# Minibinder design against a ThiS family protein

The target was a ThiS family protein from Planctomycetia.

Target sequence: MMTTVEIPSPLRQYCDGASEIRLSGATPNAILKAMEESHPELHRCVCNETGRVRPHVNLFINSNLIRGDEQFNETLQRGDVIGIFQAVSGG

Starting minibinder: DVEARLQEALAVARGQIVDHLRAEGELDSPEAPATIERDLQRYRDALKPFLVRNGERAARRRLFGPPFA

This is the structural model for those sequences.
């Protein structure tokens, strides 16, 4: 199952300017692992070296913010969209 | 519904911005209030269109339910 991942403007340089990419995975954690394999530079902006999402980065499943570790293992449904956003601007 | 989701997300983001400034030793800086508001506005501008696009999708699912289980 392929899931659409919408990419924030500052990170699009790491996926050839694309505003979204499609990744295979049953859960948000599986999507992040697929991102590491296909787009390692993008992955480094989203996750730290232990594979956890960075403190200032927020992931959404549709309009719902993922808040806890358990939610990163929730099964994605067909048509779900993952959004990636950065609360702290690079600066 | 979108506005409520947005306000919830902005509250979380504000905490993240404050925590970042604290970790950098900048929270007591005279620039901190302006930095917080600037970063929050940027985040709001990026996030709101996404929630509008995907909030309707989520609302559509809720109205029809998941008959495909």
């Amino acid at each position: 199952m392929m899931t659409t991942v919408e990419i924030p403007s500052p990170l699009r340089q790491y996926c050839d300017g694309a505003s979204e990419i499609r990744l295979s995975g049953a859960t948000p954690n599986a999507i992040l692992k697929a991102m590491e394999e296909s787009h390692p530079e993008l992955h480094r902006c989203v996750c730290n070296e232990t594979g956890r999402v960075r403190p200032h980065v927020n992931l959404f499943i549709n309009s719902n913010l993922i808040r806890g570790d358990e939610q990163f293992n929730e099964t994605l449904q067909r048509g779900d969209v993952i959004g990636i956003f950065q609360a702290v601007s690079g600066g | 519904d979108v506005e409520a989701r947005l306000q919830e997300a902005l509250a979380v983001a504000r905490g993240q911005i404050v925590d970042h400034l604290r970790a950098e030793g900048e929270l007591d800086s005279p620039e901190a209030p302006a930095t917080i508001e600037r970063d929050l506005q940027r985040y709001r501008d990026a996030l709101k269109p996404f929630l509008v696009r995907n909030g309707e999708r989520a609302a559509r699912r809720r109205l029809f339910g998941p008959p495909f289980a």

Every structure and binding effect described here was computed, and none was measured.

## The target's strands and neighboring loops

The first mutant combined V12A in the binder's helix 1 with L47M in helix 2. V12 had rested against the target's L65, and L47 against its F60 and F85. This variant was predicted to bind far less avidly than the reference (the best design so far, here the starting one), which was kept. M47 still reached both rings, but A12 hardly reached L65, and the binder's A46 lost the target's F85. Thinner hydrophobic packing may have been responsible, though the edits were not separated.

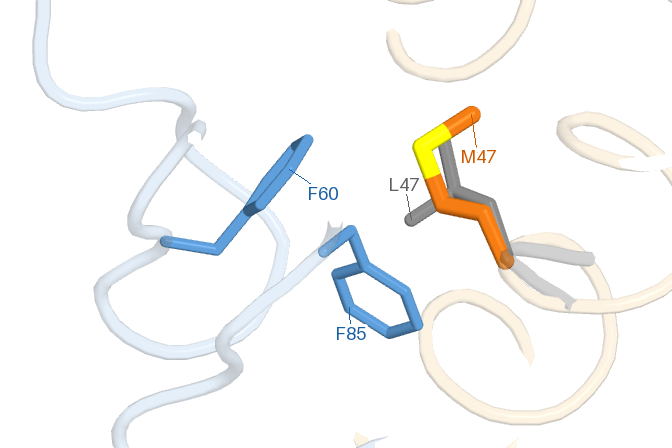
L47M beside the target's F60 and F85, with the old side chain gray, the new one orange and target residues blue. Each close-up shows one of several predicted models, with close polar atoms joined by dashes; only those that persist from model to model count as bonds in the text.

R5K and A13S came next, both in helix 1. R5 had touched the target's S63 and hydrogen-bonded to its N64, while A13 only grazed its A87. With these edits, predicted affinity fell. Both new residues kept the old contacts, and the binder's E8 gained a salt bridge to the target's R67, so the contacts did not explain the loss.

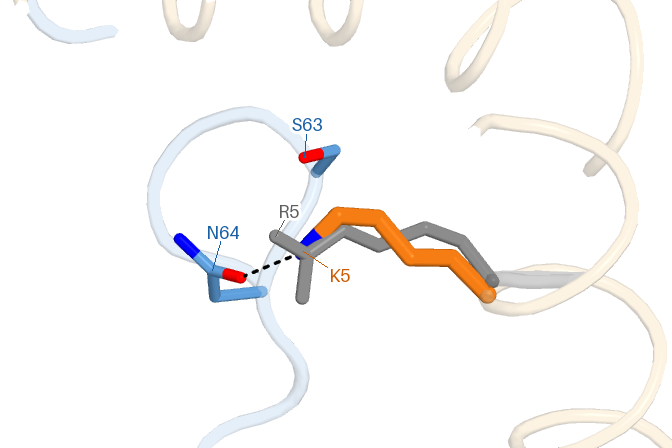
R5K with the target's S63 and N64.

L47D and F50N changed helix 2. L47 had met the target's F60 and F85, and F50 had spread across those rings and the target's E6, N62, V81, I82 and G83. Their predicted effect was to weaken binding greatly, and the binder could no longer be placed reliably. Charged and polar groups were probably poor substitutes on this largely nonpolar surface.

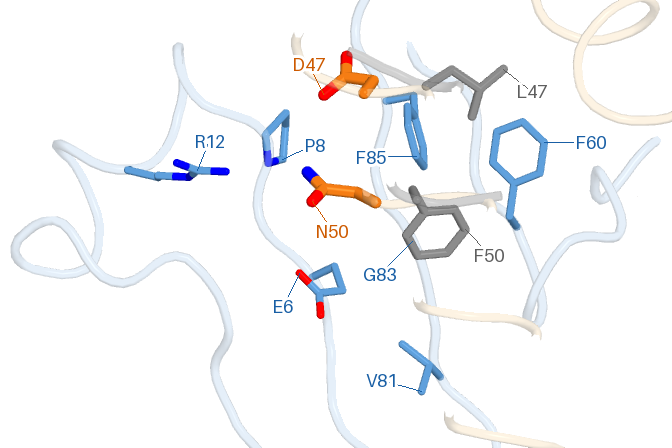
L47D and F50N with target residues including F60, V81, G83 and F85.

Q16F replaced a helix 1 glutamine that had hydrogen-bonded to the target's N58 and P55 backbone and touched its A87. It yielded a binder expected to grip much less firmly than the reference. F16 lay against the target's P55, H56 and A87, but a phenyl ring could make neither hydrogen bond, which likely left polar groups without partners.

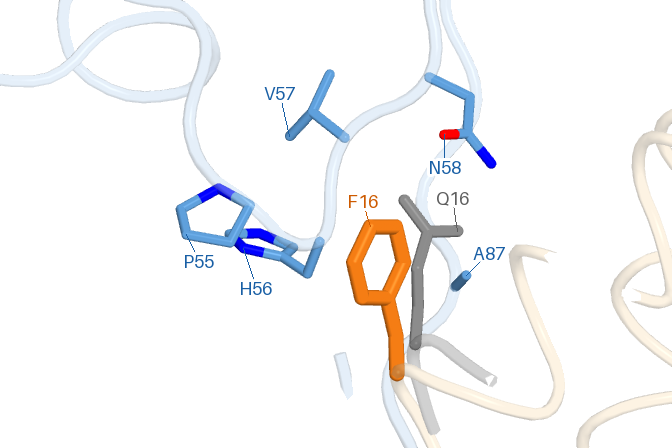
Q16F with the target's P55, H56, N58 and A87.

## The polar rim and the target's F60

The mutant carrying D39E and L51V was built from the reference. In helix 2, D39 had hydrogen-bonded to the target's S89, and L51 had touched its F60 and S63. The mutant was computed to be about as strong a binder, and the reference stayed. V51 lost F60 and only brushed S63. E39 bonded to both the side chain and backbone of S89, and the binder's R42 gained bonds to the backbone of the target's Q86 and A87. Either both edits were mild or their effects canceled.

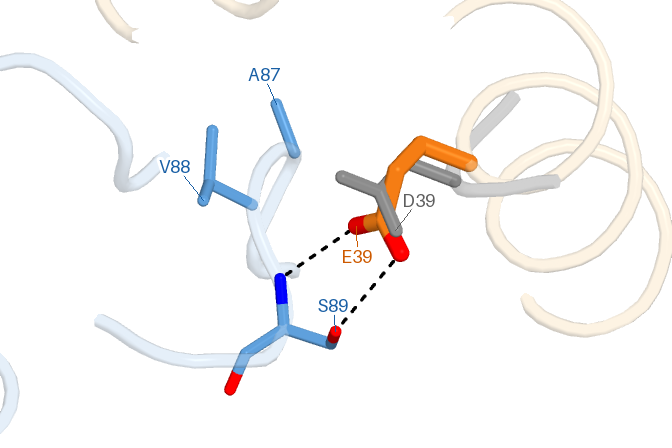
D39E with the target's A87, V88 and S89.

A9V in helix 1 was paired with L47F. Both old residues had touched the target's F60, and L47 also its F85. The variant was predicted to bind far less avidly than the reference. The new side chains kept those partners, while the binder's L51 lost F60. Enlarging two residues against one ring may have crowded it.

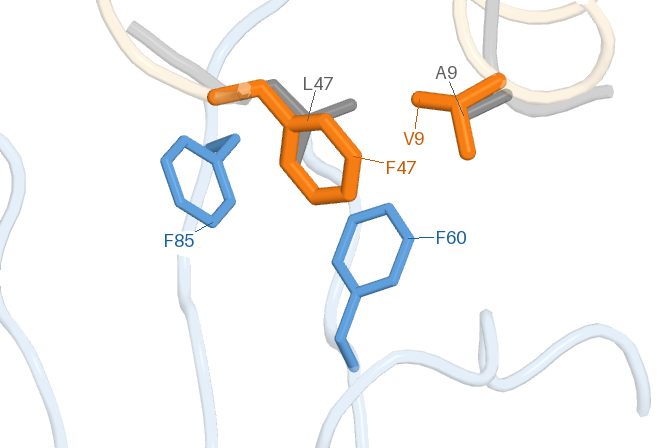
A9V and L47F with the target's F60 and F85.

R5H changed the arginine that had contacted the target's S63 and N64. With this edit, modeled affinity stayed about where it was, and the reference was unchanged. H5 remained against S63 and hydrogen-bonded to it instead of N64, suggesting that one polar partner in this loop served as well as another.

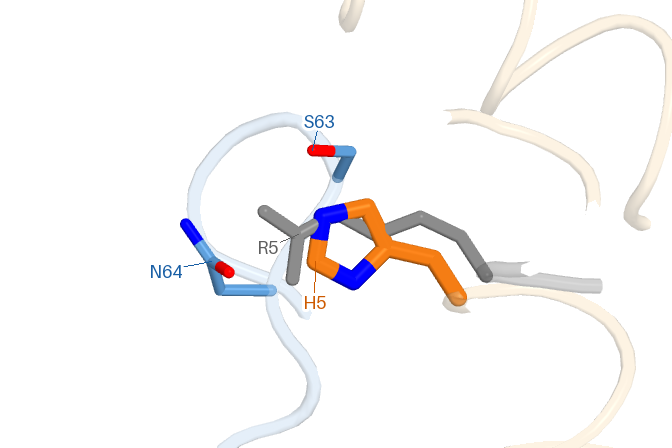
R5H with the target's S63 and N64.

Y43Q and R61Q both lay in helix 2. Y43 had hydrogen-bonded to the target's N58 and covered its F85, Q86 and A87, while R61 had formed a salt bridge with its D80. The computed effect was to weaken binding. Q43 touched A87 and bonded to the Q86 backbone but lost N58 and F85, and Q61 found no lasting partner. The binder's F50 also lost the target's I82. The missing ring, the missing charge or both could have been responsible.

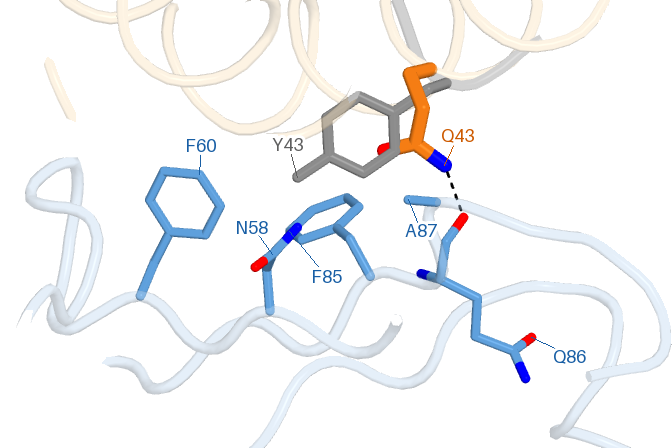
Y43Q with the target's N58, F85, Q86 and A87.

## Around the target's aromatic rings

F50L and G55L altered the broad footprint of F50 on the target's strands and a helix 2 glycine that had only skimmed the target's S63. They yielded a binder predicted to grip far less firmly than the reference. L55 settled against S63, but L50 retained only the target's E6 and F85. Leucine probably could not cover the surface that the flat ring had, although added bulk at position 55 may also have hurt.

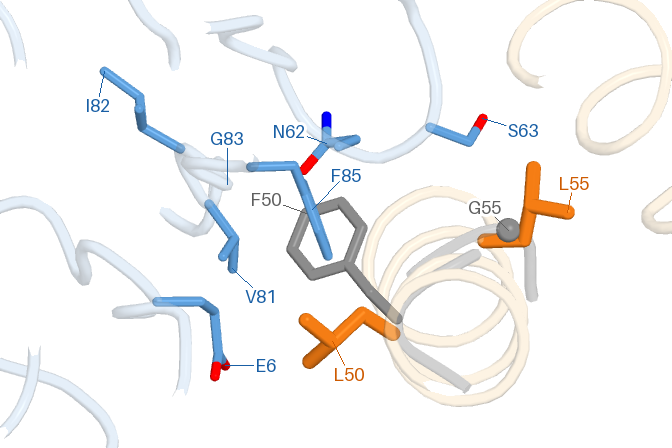
F50L and G55L with target residues including E6, S63, V81 and F85.

L47F was then made alone on the reference, where the leucine had met the target's F60 and F85. This mutant was the weaker binder in the prediction. F47 touched both rings, and the binder's L51 again lost F60, so a rigid ring probably fitted this space less well than leucine. The larger loss in the earlier pair suggested that A9V had added a cost of its own.

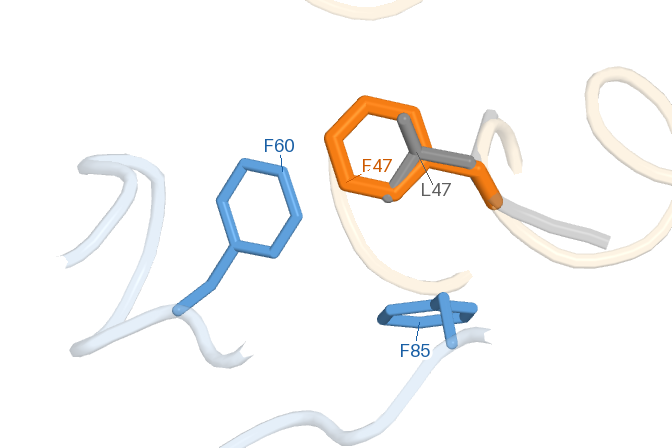
L47F with the target's F60 and F85.

A9K lengthened the alanine that had faced the target's F60. The variant was expected to bind less avidly than the reference. K9 kept F60 and also reached the target's L65, but it placed a charged group among nonpolar ones. Together with A9V, this hinted that the position suited a small side chain.

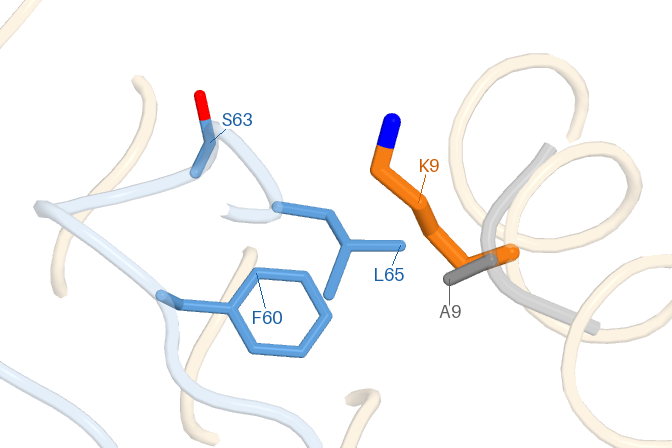
A9K with the target's F60, S63 and L65.

A13V was combined with L51A. A13 had lightly touched the target's A87, and L51 had lain against its F60 and S63. With these edits, predicted affinity fell steeply. V13 pressed more fully against A87, and A51 kept only S63. Since the L51V mutant had lost F60 with no overall predicted penalty, crowding at position 13 was a plausible cause, as was the deeper truncation at 51.

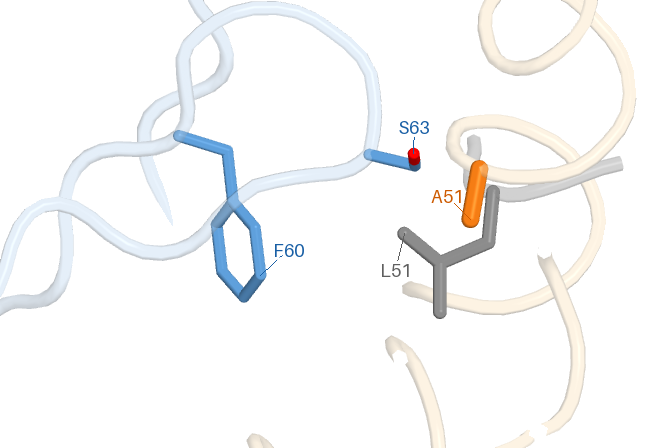
L51A with the target's F60 and S63.

R5K was next made alone, at the arginine beside the target's S63 and N64. Its predicted effect was to leave binding essentially as it was, and the reference stood. K5 preserved both contacts, and the salt bridge between the binder's E8 and the target's R67 appeared again. This pointed to A13S as the likely liability in the earlier pair, perhaps because its hydroxyl fitted poorly.

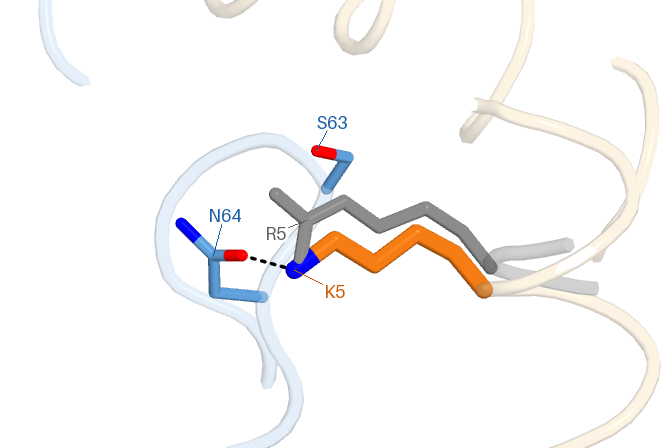
R5K with the target's S63 and N64.

A46I enlarged a helix 2 alanine that had touched the target's F85. It yielded a binder modeled to grip about as firmly as the reference, and it was not carried forward. I46 kept F85. The binder's R42 gained bonds to the backbone of the target's Q86 and A87, and its E8 paired with the target's R67, but its I17 lost A87. There seemed to be room for a larger residue, with no net benefit.

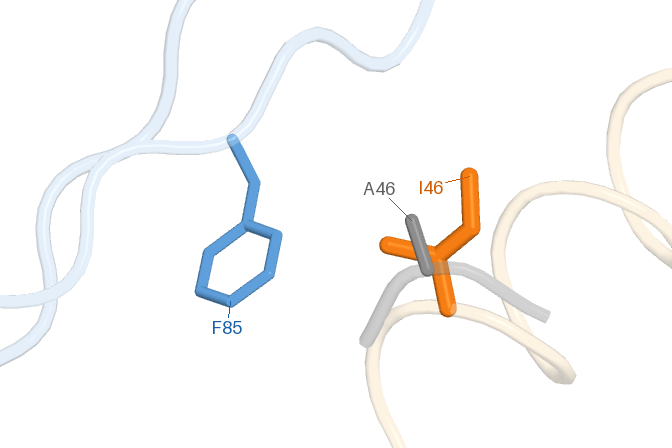
A46I with the target's F85.

## The target's S63 and A87 loops

The G55A mutant was built from the reference, whose glycine had made only glancing contact with the target's S63. It was predicted to be the stronger binder and became the new reference. A55 itself had no consistent contact with the target. The binder's N54 gained a hydrogen bond to the target's N62 backbone but lost its V81, while the binder's F50 and L51 lost the target's I82 and F60, respectively. These shifts did not clearly explain the gain. Alanine favors helices more than glycine does, so it may have steadied helix 2.

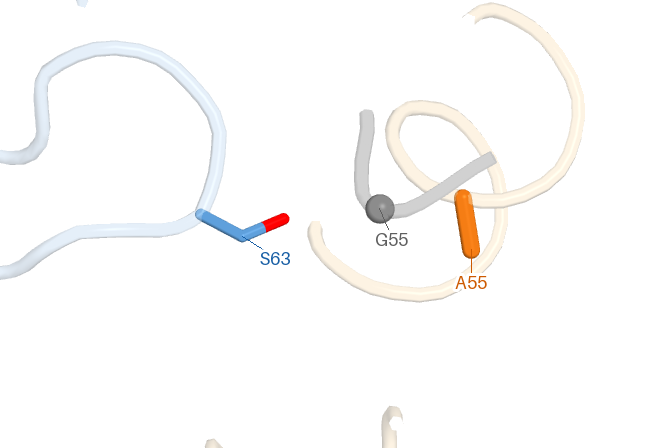
G55A with the target's S63.

A13L was made on this G55A reference, where A13 had just grazed the target's A87. The variant was predicted to bind far less avidly. L13 reached the target's N58, and the binder's Y43 gained a bond to the A87 backbone. However, the binder's Q16 and I17 lost A87, and its H20 lost the target's V88. The larger side chain probably wedged helix 1 away from that loop.

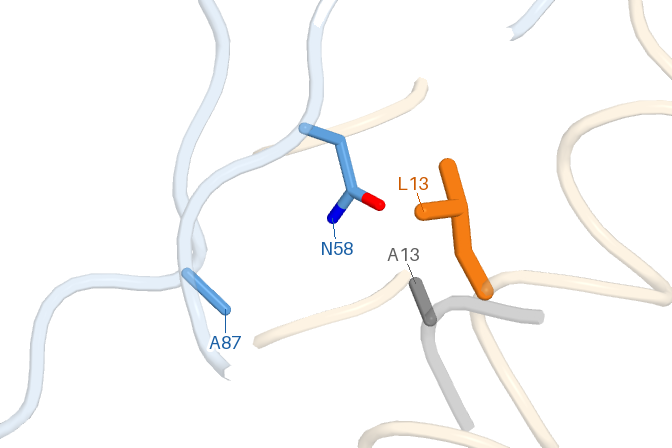
A13L with the target's N58 and A87.

R5H and N54Q were also made on the G55A reference. There, R5 had only brushed the target's S63, and N54 in helix 2 had touched the target's N62 and bonded to its backbone. With these edits, predicted affinity rose, and both were kept. H5 lay against S63 and hydrogen-bonded to its backbone. Q54 gave up the backbone bond but spanned N62 and S63. The binder's L51 regained the target's F60, and its R57 bonded to the target's G79 backbone. A closer fit around the S63 loop was a plausible reason. R5H alone had been neutral before G55A, but neither edit was isolated on this reference, so the credit could not be assigned.

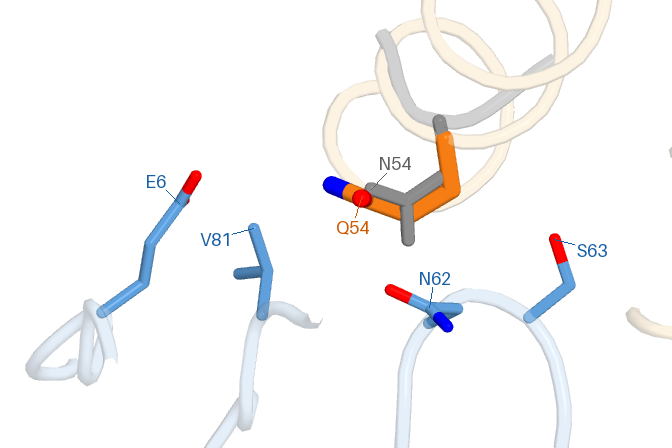
N54Q with the target's N62, S63 and V81.

## What the target wants from a binder

The best design carried R5H, N54Q and G55A. It was predicted to bind far more strongly than the starting design, with a confidently modeled interface.

Final sequence: DVEAHLQEALAVARGQIVDHLRAEGELDSPEAPATIERDLQRYRDALKPFLVRQAERAARRRLFGPPFA

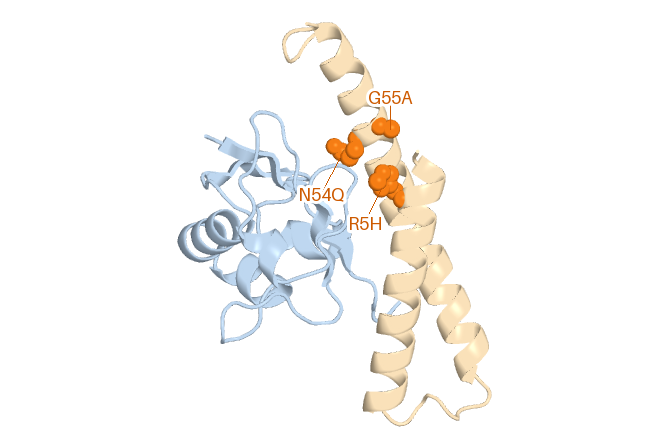
The final complex, with the target pale blue, the binder pale orange and side chains that differ from the start shown as orange spheres.

The predictions favored a close nonpolar fit over the target's F60 and F85, with leucine at binder position 47 and phenylalanine at 50. Every mutant that changed either fared worse, although only L47F was tested alone. Alanine at 9 and valine at 12 completed this surface on helix 1, while position 46 tolerated isoleucine.

Near the target's N58 and A87, the predictions favored a hydrogen-bonding glutamine at binder position 16 and a small alanine at 13. Tyrosine at 43 and arginine at 61 were worth keeping, though they were only replaced together. By the target's N62 and S63, the favored combination was histidine at 5 and glutamine at 54, with alanine at 55 probably supporting the helix. Position 5 had also accepted arginine or lysine.

The predictions argued against bulk at binder positions 9 and 13, aromatic replacements at 16 and 47, and charged or polar groups facing the target's F60 and F85. Extra contacts alone were a poor guide: the salt bridge from the binder's E8 to the target's R67 appeared in weaker and neutral mutants as well as in the final design.